# Changes to a nanobody against a Sellimonas HPr family phosphocarrier protein

Target, the HPr family protein: MIQLAVRFRQNEDVPKFVDIVEKLPYHADLTSGKRVVDAKSLLGVFALSKASRLKLSIYANYTDIDPSHLNCLAEFSGKKSESDRQEIA

Starting nanobody (VHH): DVQLVESGGGLVQAGGSLGLSCAASGTIPKMNGYGWYRQAPGKQREMVATSINPDRTIYADSAKGRFTISRDNAKNTVYLQMNSLKPEDTAVYYCNYFHLSSDNWLLFYWGQGTQVTVSS

Predicted complex (target, then binder):
């Protein structure tokens, strides 16, 4: 399982993020604390998009994923340590 | 952590060539990916090329046949060779690294960017 701290900097980031995740042949969730949505659902991701401590979880091994898809997620990356500290709260 | 510094940007005539470098320092994982992105004024940042060990490299359609990404592990440096440059290649070029941490977090590192300007 791969984890990414997520930050949407503009509203346009949400549909781009979903387009990238939809192309992954693996299950993926976006979470904020106890809230969980399907990361391939545009409506779900929009509903969660303004929450803090967003985490993408991809149920795959790093070496199995196309590197262009992983690198495309880079523009949505956030701070890992802040997500870790605040996830429990 | 990994720190990245791009160099090699500048002004070049259309049809010319330019080589970009991205030096990495700090703690560098053995298993990493890297890439080049660019952002033109008023446009969104776009992927130009990306690669992961071993030998899997992907280019944007706009870069295929003209640009080559490479790496020198001894120098911890990633390169982008740009040939047959066009005015539409004018942008700030960013390198990045990415890797999976020991607890399975995907981490990205970015350089500050280097300006490439292609005049007609």
């Amino acid at each position: 399982m791969i984890q990414l701290a997520v930050r949407f900097r503009q509203n346009e980031d949400v549909p781009k993020f979903v387009d990238i995740v939809e192309k992954l042949p693996y299950h993926a969730d976006l979470t904020s604390g106890k809230r969980v949505v399907d990361a391939k659902s545009l409506l779900g991701v929009f509903a969660l998009s303004k929450a803090s401590r967003l985490k993408l979880s991809i149920y795959a091994n790093y070496t199995d994923i196309d590197p262009s898809h992983l690198n495309c997620l880079a523009e949505f990356s956030g701070k890992k340590s802040e997500s870790d500290r605040q996830e429990i709260a | 952590d990994v720190q990245l510094v791009e160099s090699g940007g500048g002004l070049v005539q259309a049809g010319g060539s330019l080589g970009l470098s991205c030096a990495a320092s700090g703690t560098i994982p053995k298993m990493n990916g890297y890439g080049w992105y660019r952002q033109a004024p008023g446009k969104q940042r776009e992927m130009v090329a990306t690669s992961i060990n071993p030998d899997r490299t992907i280019y944007a359609d706009s870069a295929k046949g003209r640009f080559t990404i490479s790496r020198d592990n001894a120098k911890n440096t990633v390169y982008l060779q740009m040939n047959s440059l066009k005015p539409e290649d004018t942008a700030v070029y960013y390198c990045n690294y990415f890797h999976l941490s020991s607890d399975n977090w995907l981490l990205f590192y970015w350089g500050q960017g280097t300006q490439v300007t292609v005049s007609s």

The site combined a helical surface of the target, including Tyr62, Pro67, Leu70, Asn71 and Ala74, with the strand formed by Ile2, Gln3 and Leu4. Of the binder's three variable loops (CDRs), CDR3 supplied most of the starting interface, pairing its backbone with target Gln3 and laying hydrophobic side chains across the site. CDR2 and the framework added contacts on the helical side.

Residues are numbered sequentially along each chain rather than by an antibody scheme, and belong to the binder unless assigned to the target. All structures and binding effects described here were computed, and none was measured.

## 1. G35N + F108L

Predicted affinity fell with G35N + F108L, and the starting design remained the running best. In CDR3, Phe108 had spanned target Leu4, Leu70, Asn71, Leu73, Ala74 and Ser77, whereas the smaller leucine reached only Ala74. Asn35 in CDR1 gained a hydrogen bond to target Asn71, but Asn96 lost its own. Reduced packing was a plausible cause, although the changes were not separated.

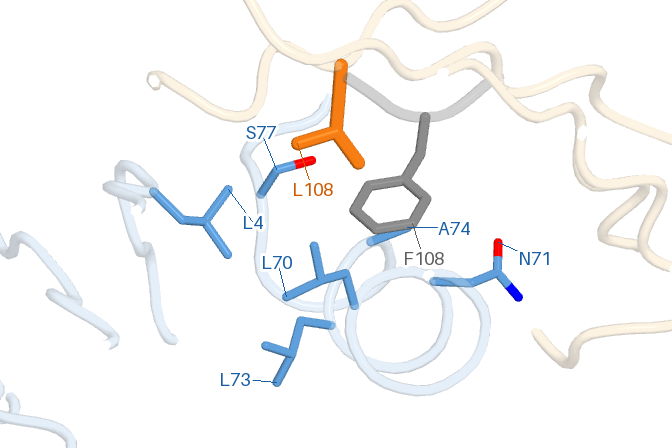
F108L is shown near target Leu4, Leu70 and Ala74, with the old side chain gray, the new one orange and target residues blue. Only one of the repeated predictions is pictured each time, with dashes for its possible hydrogen bonds; the text follows the consensus of the predictions, so the two can differ.

## 2. F98Q + S101T + W105I

The CDR3 mutant F98Q + S101T + W105I was predicted to bind better and became the running best. Phe98 had rested against target Tyr62, Pro67, Leu70 and Asn71. Glutamine instead hydrogen-bonded to that tyrosine and asparagine, whose polar groups suit an amide. Thr101 reached target Arg85, where serine had made no lasting contact. Ile105 exchanged tryptophan's broad packing around the target strand for contact with target Ile88. No single change could be credited.

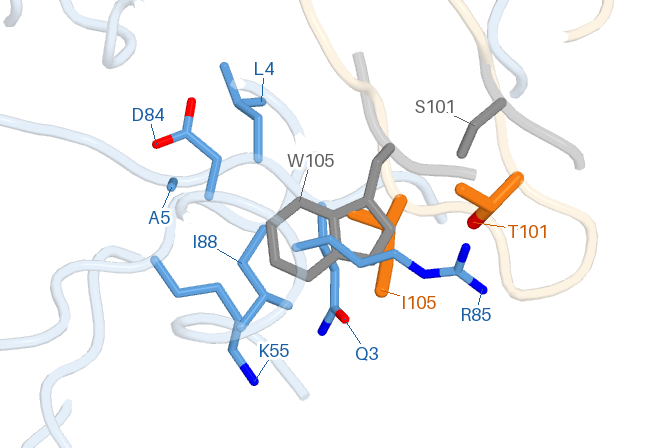
W105I and S101T are shown with target Gln3, Leu4, Arg85 and Ile88.

## 3. Q98W + N104F + F108Y

Q98W + N104F + F108Y produced a large predicted loss and was discarded. Before these CDR3 changes, Gln98 had hydrogen-bonded to target Tyr62 and Asn71, Asn104 had lain along target Ile2 and Gln3, and Phe108 had contacted target Leu4, Ala74 and Ser77. The mutant could not be placed reliably, so crowding by three larger side chains was only a possible explanation.

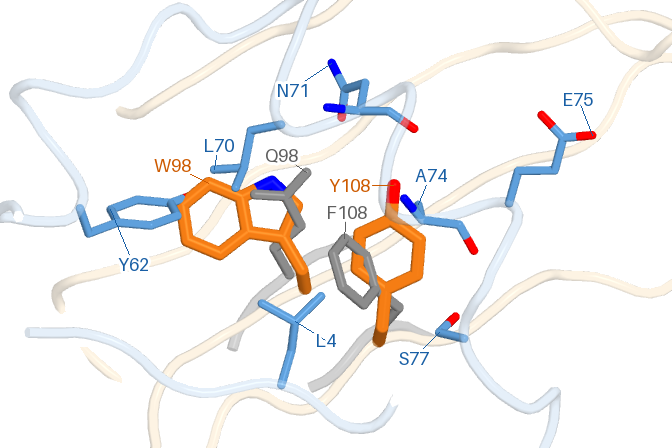
F108Y and Q98W are overlaid on the earlier pose, near target Leu4, Tyr62, Asn71 and Ala74.

## 4. I52R + D103E + L106F

The calculation strongly disfavored I52R + D103E + L106F, leaving the running best unchanged. Ile52 in CDR2 had covered target Tyr62 and Pro67. In CDR3, Leu106 had touched the same tyrosine while pairing with the backbone of target Gln3, and Asp103 had no steady partner. No dependable pose emerged, but a charge at 52 or a ring at 106 may have fitted this largely nonpolar patch poorly.

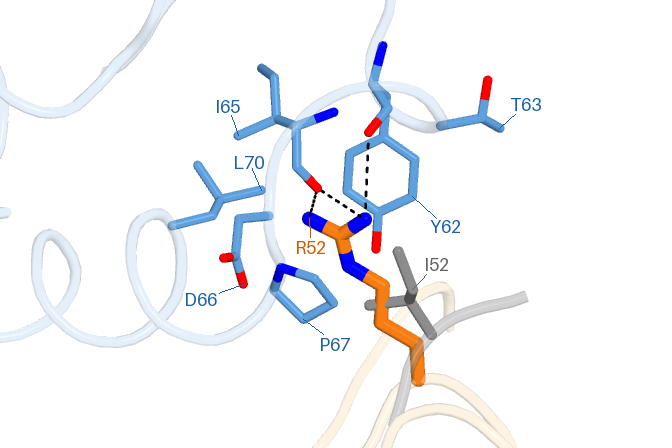
I52R is shown beside target Tyr62, Thr63, Asp66 and Pro67.

## 5. G33T + I58K + L107F

Predicted binding was stronger with G33T + I58K + L107F, and all three changes were carried forward. In CDR2, Lys58 replaced isoleucine's contact with target Pro67 by a salt bridge to target Asp66. In CDR1, Gly33 had offered only a backbone hydrogen bond to target Tyr62, while threonine bonded through its hydroxyl and also covered target Pro67. Phe107 in CDR3 merely grazed target Lys79, giving up leucine's contacts with target Ser81, Asp84 and Arg85.

The pose shifted, bringing Met31 against target Tyr62 and restoring the bond from Asn96 to target Asn71. The new charge pair and the threonine contacts were plausible contributors.

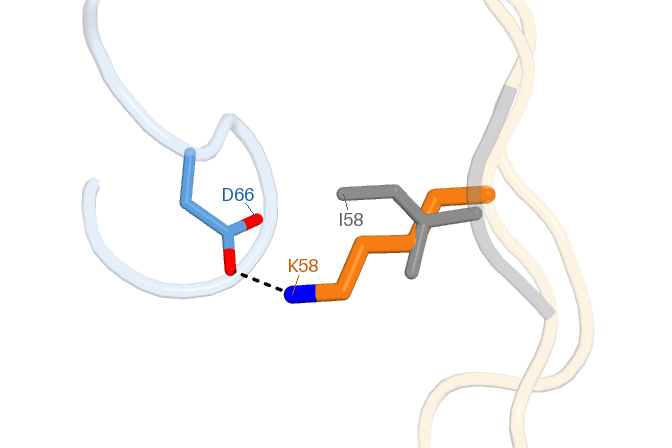
I58K is shown with target Asp66, the old binder superimposed on the new pose.

## 6. T33M + L100S + L106A

Predicted affinity fell sharply for T33M + L100S + L106A, which was not retained. Methionine removed the Thr33 hydroxyl that had bonded to target Tyr62. The CDR3 changes shortened Leu100, previously against target Ile2 and Tyr62, and Leu106, previously against target Ile2 and Leu70. Loss of hydrophobic cover probably mattered, though the mutant's position was too uncertain to show it.

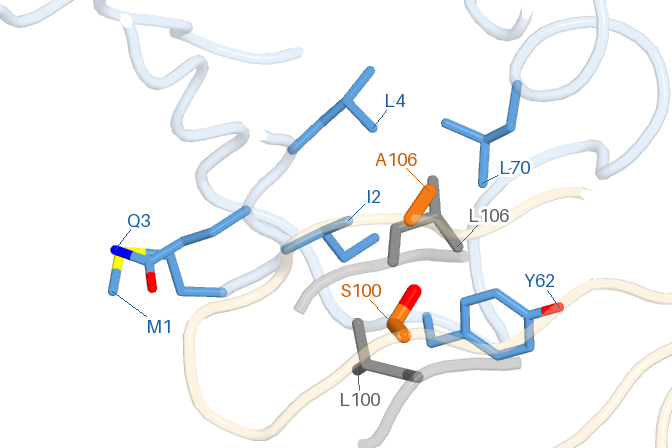
L106A and L100S are overlaid on the earlier pose, with target Ile2, Gln3, Tyr62 and Leu70.

## 7. I52L + Y109W

I52L + Y109W was predicted to bind worse and was set aside. The pose moved, and residue 52 in CDR2 traded target Pro67 for Thr63. In CDR3, Tyr109 had only brushed target Asp84, and tryptophan found no stable partner. Met31 left target Tyr62 as Asn32 and Leu106 met it. These exchanges did not reveal which change was responsible.

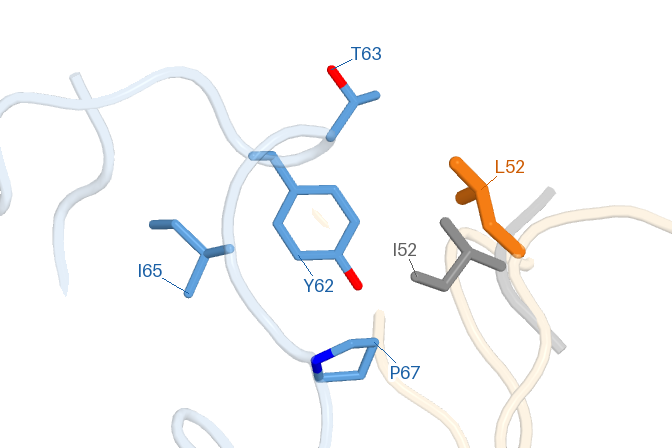
I52L is shown among target Tyr62, Thr63, Ile65 and Pro67.

## 8. N32Y + I105D + F107A

A large predicted loss followed N32Y + I105D + F107A, so the running best stood. Residues 32 in CDR1 and 107 in CDR3 lost marginal contacts with target Tyr62 and Lys79, respectively. Ile105 had packed against target Gln3, whereas aspartate only skimmed target Gln3 and Lys55. Removing hydrophobic surface from CDR3 may have been costly, but the modest contact changes did not explain the size of the effect.

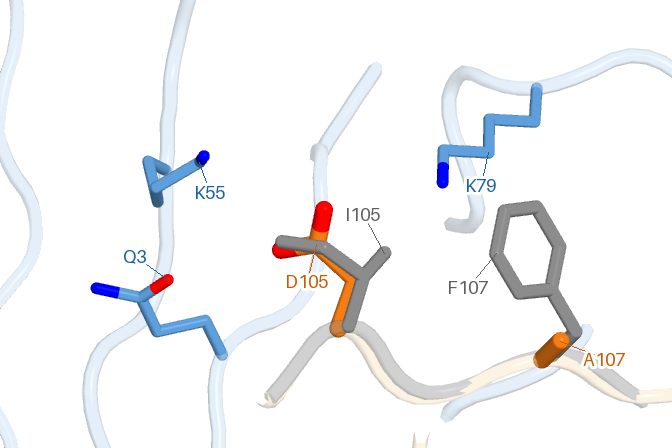
I105D and F107A are shown with target Gln3, Lys55 and Lys79.

## 9. M31R + I52L

With M31R + I52L, predicted affinity rose, giving a new running best. Arg31 in CDR1 kept methionine's packing against target Tyr62, as its long side chain allows. Leu52 contacted target Tyr62 and Thr63 in place of Pro67, and Phe107 settled against target Ser81 and Glu82. Because I52L had also appeared in the disfavored mutant 7, the accompanying change seemed to decide the outcome.

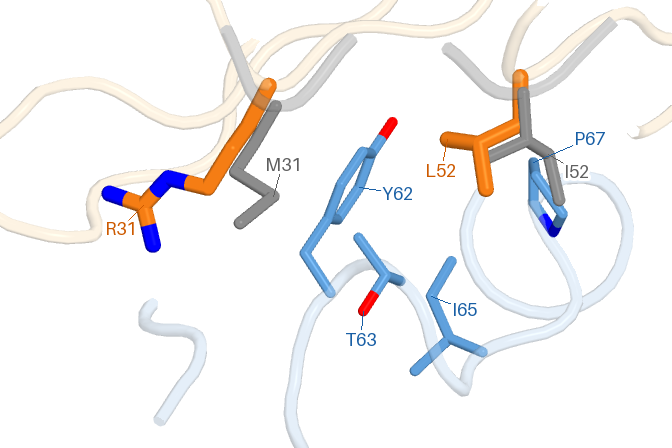
I52L and M31R are shown near target Tyr62, Thr63 and Pro67.

## 10. L52P

L52P alone made predicted binding much weaker and was dropped. Proline lost leucine's contacts with target Tyr62 and Thr63, and framework Asp1 lost its hydrogen bonds to target Ser81, Glu82 and Ser83. Proline has little reach and constrains the backbone, so it may have both removed packing and distorted CDR2.

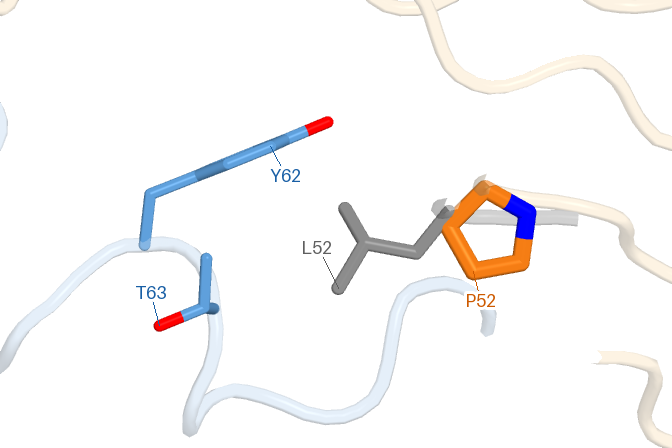
L52P is shown beside target Tyr62 and Thr63.

## 11. N96S

N96S was favored by the calculation and joined the running best. At the base of CDR3, Asn96 had hydrogen-bonded to target Asn71, which the shorter serine scarcely reached. Ile105 also lost its packing against target Gln3, and Asp1 approached the like-charged target Glu82. The contacts did not explain the predicted gain, but the hydrogen bond from position 96 was evidently dispensable.

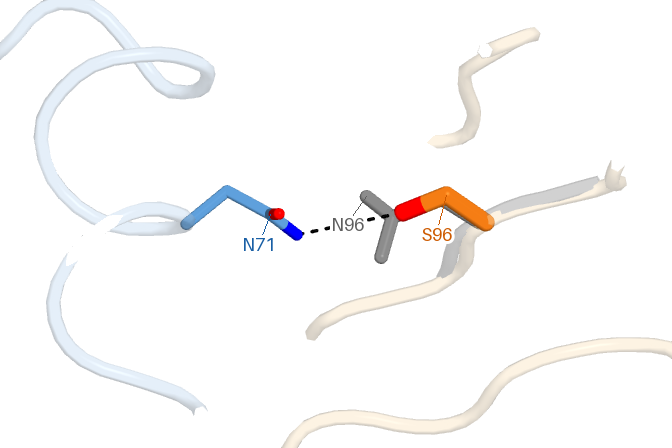
N96S is shown with target Asn71.

## 12. L106Q

The single change L106Q was predicted to bind far worse and was not kept. Leu106 in CDR3 had bridged target Ile2 and Leu70 while its backbone paired with target Gln3. Glutamine yielded no trustworthy pose. Since it can form the same backbone bonds, the likely problem was a polar amide between two hydrophobic side chains.

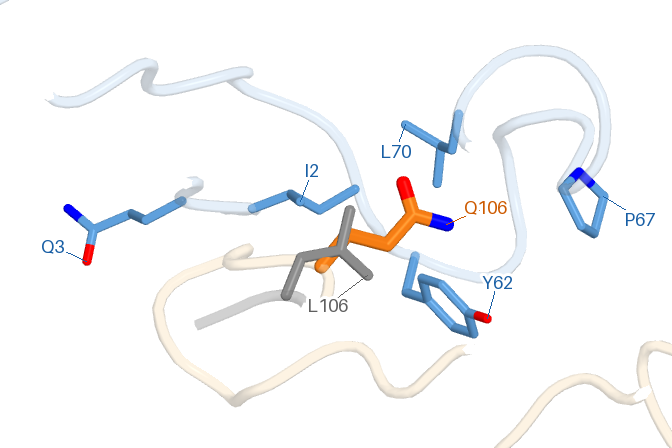
L106Q is overlaid on the earlier pose, near target Ile2, Gln3 and Leu70.

## 13. D103Y + F108Y

Predicted affinity fell steeply with D103Y + F108Y, and neither CDR3 change was adopted. Asp103 had by now formed a salt bridge with target Arg85, which neutral tyrosine cannot make. Tyr108 added a hydroxyl to a ring that had lain against target Leu4, Leu70, Asn71 and Ala74. The complex could not be modelled with confidence, and either change could have been responsible.

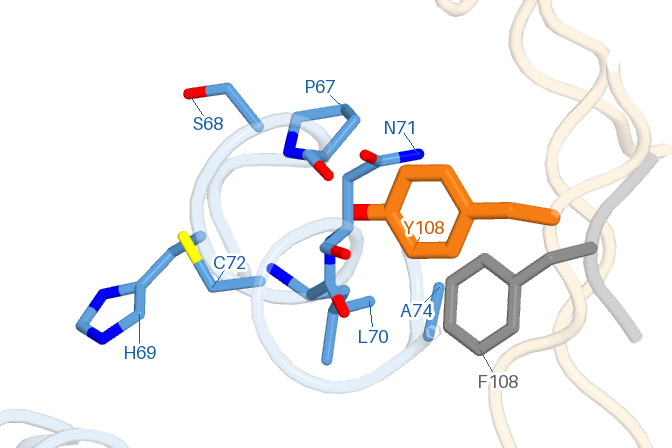
F108Y is overlaid on the earlier pose, beside target Leu70, Asn71 and Ala74.

## 14. L52P + K58N + I105L

L52P + K58N + I105L was strongly disfavored by the calculation and was discarded. CDR2 lost much of its hold: Pro52 left target Tyr62, Thr63 and Pro67, neutral Asn58 lost the salt bridge to target Asp66, and Arg56 no longer bonded to target Thr63. In CDR3, Leu105 packed against target Gln3 and Leu4, where isoleucine had made only glancing contact, but this apparently did not compensate.

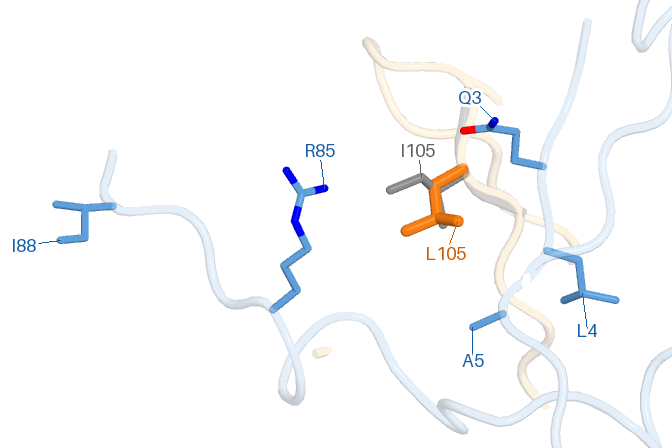
I105L is shown with target Gln3, Leu4 and Arg85.

## 15. L52Y + K58I + H99I

For L52Y + K58I + H99I, predicted binding was weaker, and the running best was retained. Of leucine's partners, Tyr52 kept only target Pro67. Ile58 lost the salt bridge to target Asp66, Ile99 in CDR3 lost histidine's hydrogen bond to target Glu82, and Asp1 lost bonds to the same target loop. The isoleucines could not pair with these acidic residues, which probably contributed.

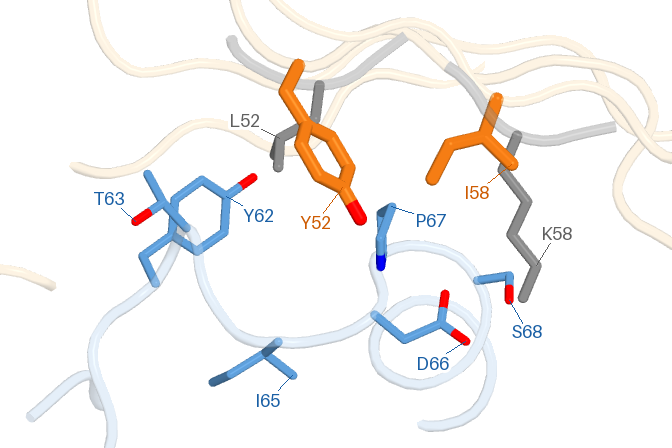
L52Y and K58I are shown near target Tyr62, Thr63, Asp66 and Pro67.

## 16. R56G

R56G caused a large predicted loss and was not carried forward. Arg56 in CDR2 had hydrogen-bonded to the backbone of target Thr63, whereas glycine made no persistent contact. Gln98 also lost its packing against target Tyr62. The missing bond was a likely cause, perhaps compounded by greater loop flexibility.

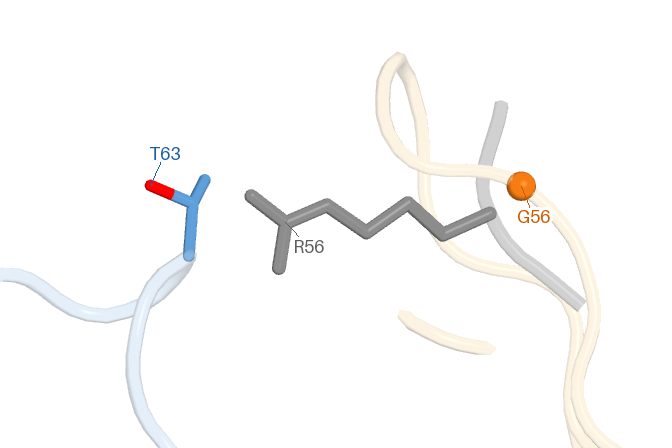
R56G is shown beside target Thr63.

## The final design and the target's preferences

Mutant 11 was the best design overall. It carried M31R + G33T + I52L + I58K + N96S + F98Q + S101T + W105I + L107F, had a confidently modelled interface, and was predicted to bind far better than the starting nanobody.

Final sequence: DVQLVESGGGLVQAGGSLGLSCAASGTIPKRNTYGWYRQAPGKQREMVATSLNPDRTKYADSAKGRFTISRDNAKNTVYLQMNSLKPEDTAVYYCSYQHLTSDNILFFYWGQGTQVTVSS

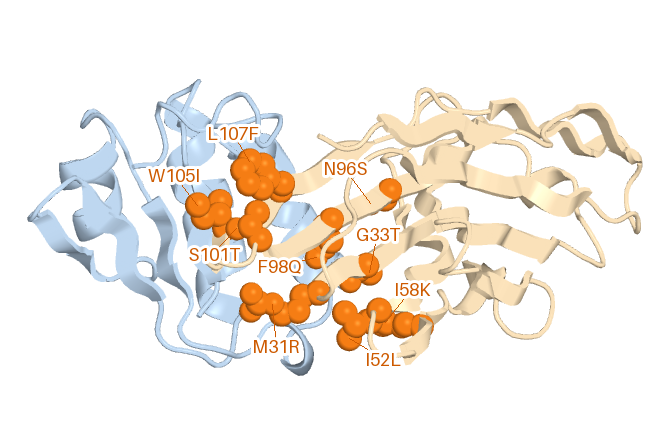
The final complex is shown with the target pale blue, the binder pale orange and side chains that differ from the start as orange spheres.

The predictions favored a hydrophobic CDR3 core, with Leu100, Leu106 and Phe108 covering target Ile2, Leu4, Tyr62 and Leu70, and the backbones of residues 104 and 106 paired with target Gln3. Around target Tyr62 and Pro67, the favored designs combined packing from Arg31 and Leu52 with hydrogen bonds from Thr33 and Gln98. Complementary polar groups completed the interface: Arg56 met the backbone of target Thr63, Lys58 met target Asp66, His99 met target Glu82, and Asp103 met target Arg85.

Single changes gave the clearest guidance. The calculation favored serine over asparagine at 96, and strongly disfavored proline at 52, glycine at 56 and glutamine at 106. With less certainty, because other changes accompanied them, the predictions also argued against shortening Leu100 or Leu106, removing the positive charge at 58, and replacing Phe108 with leucine or tyrosine.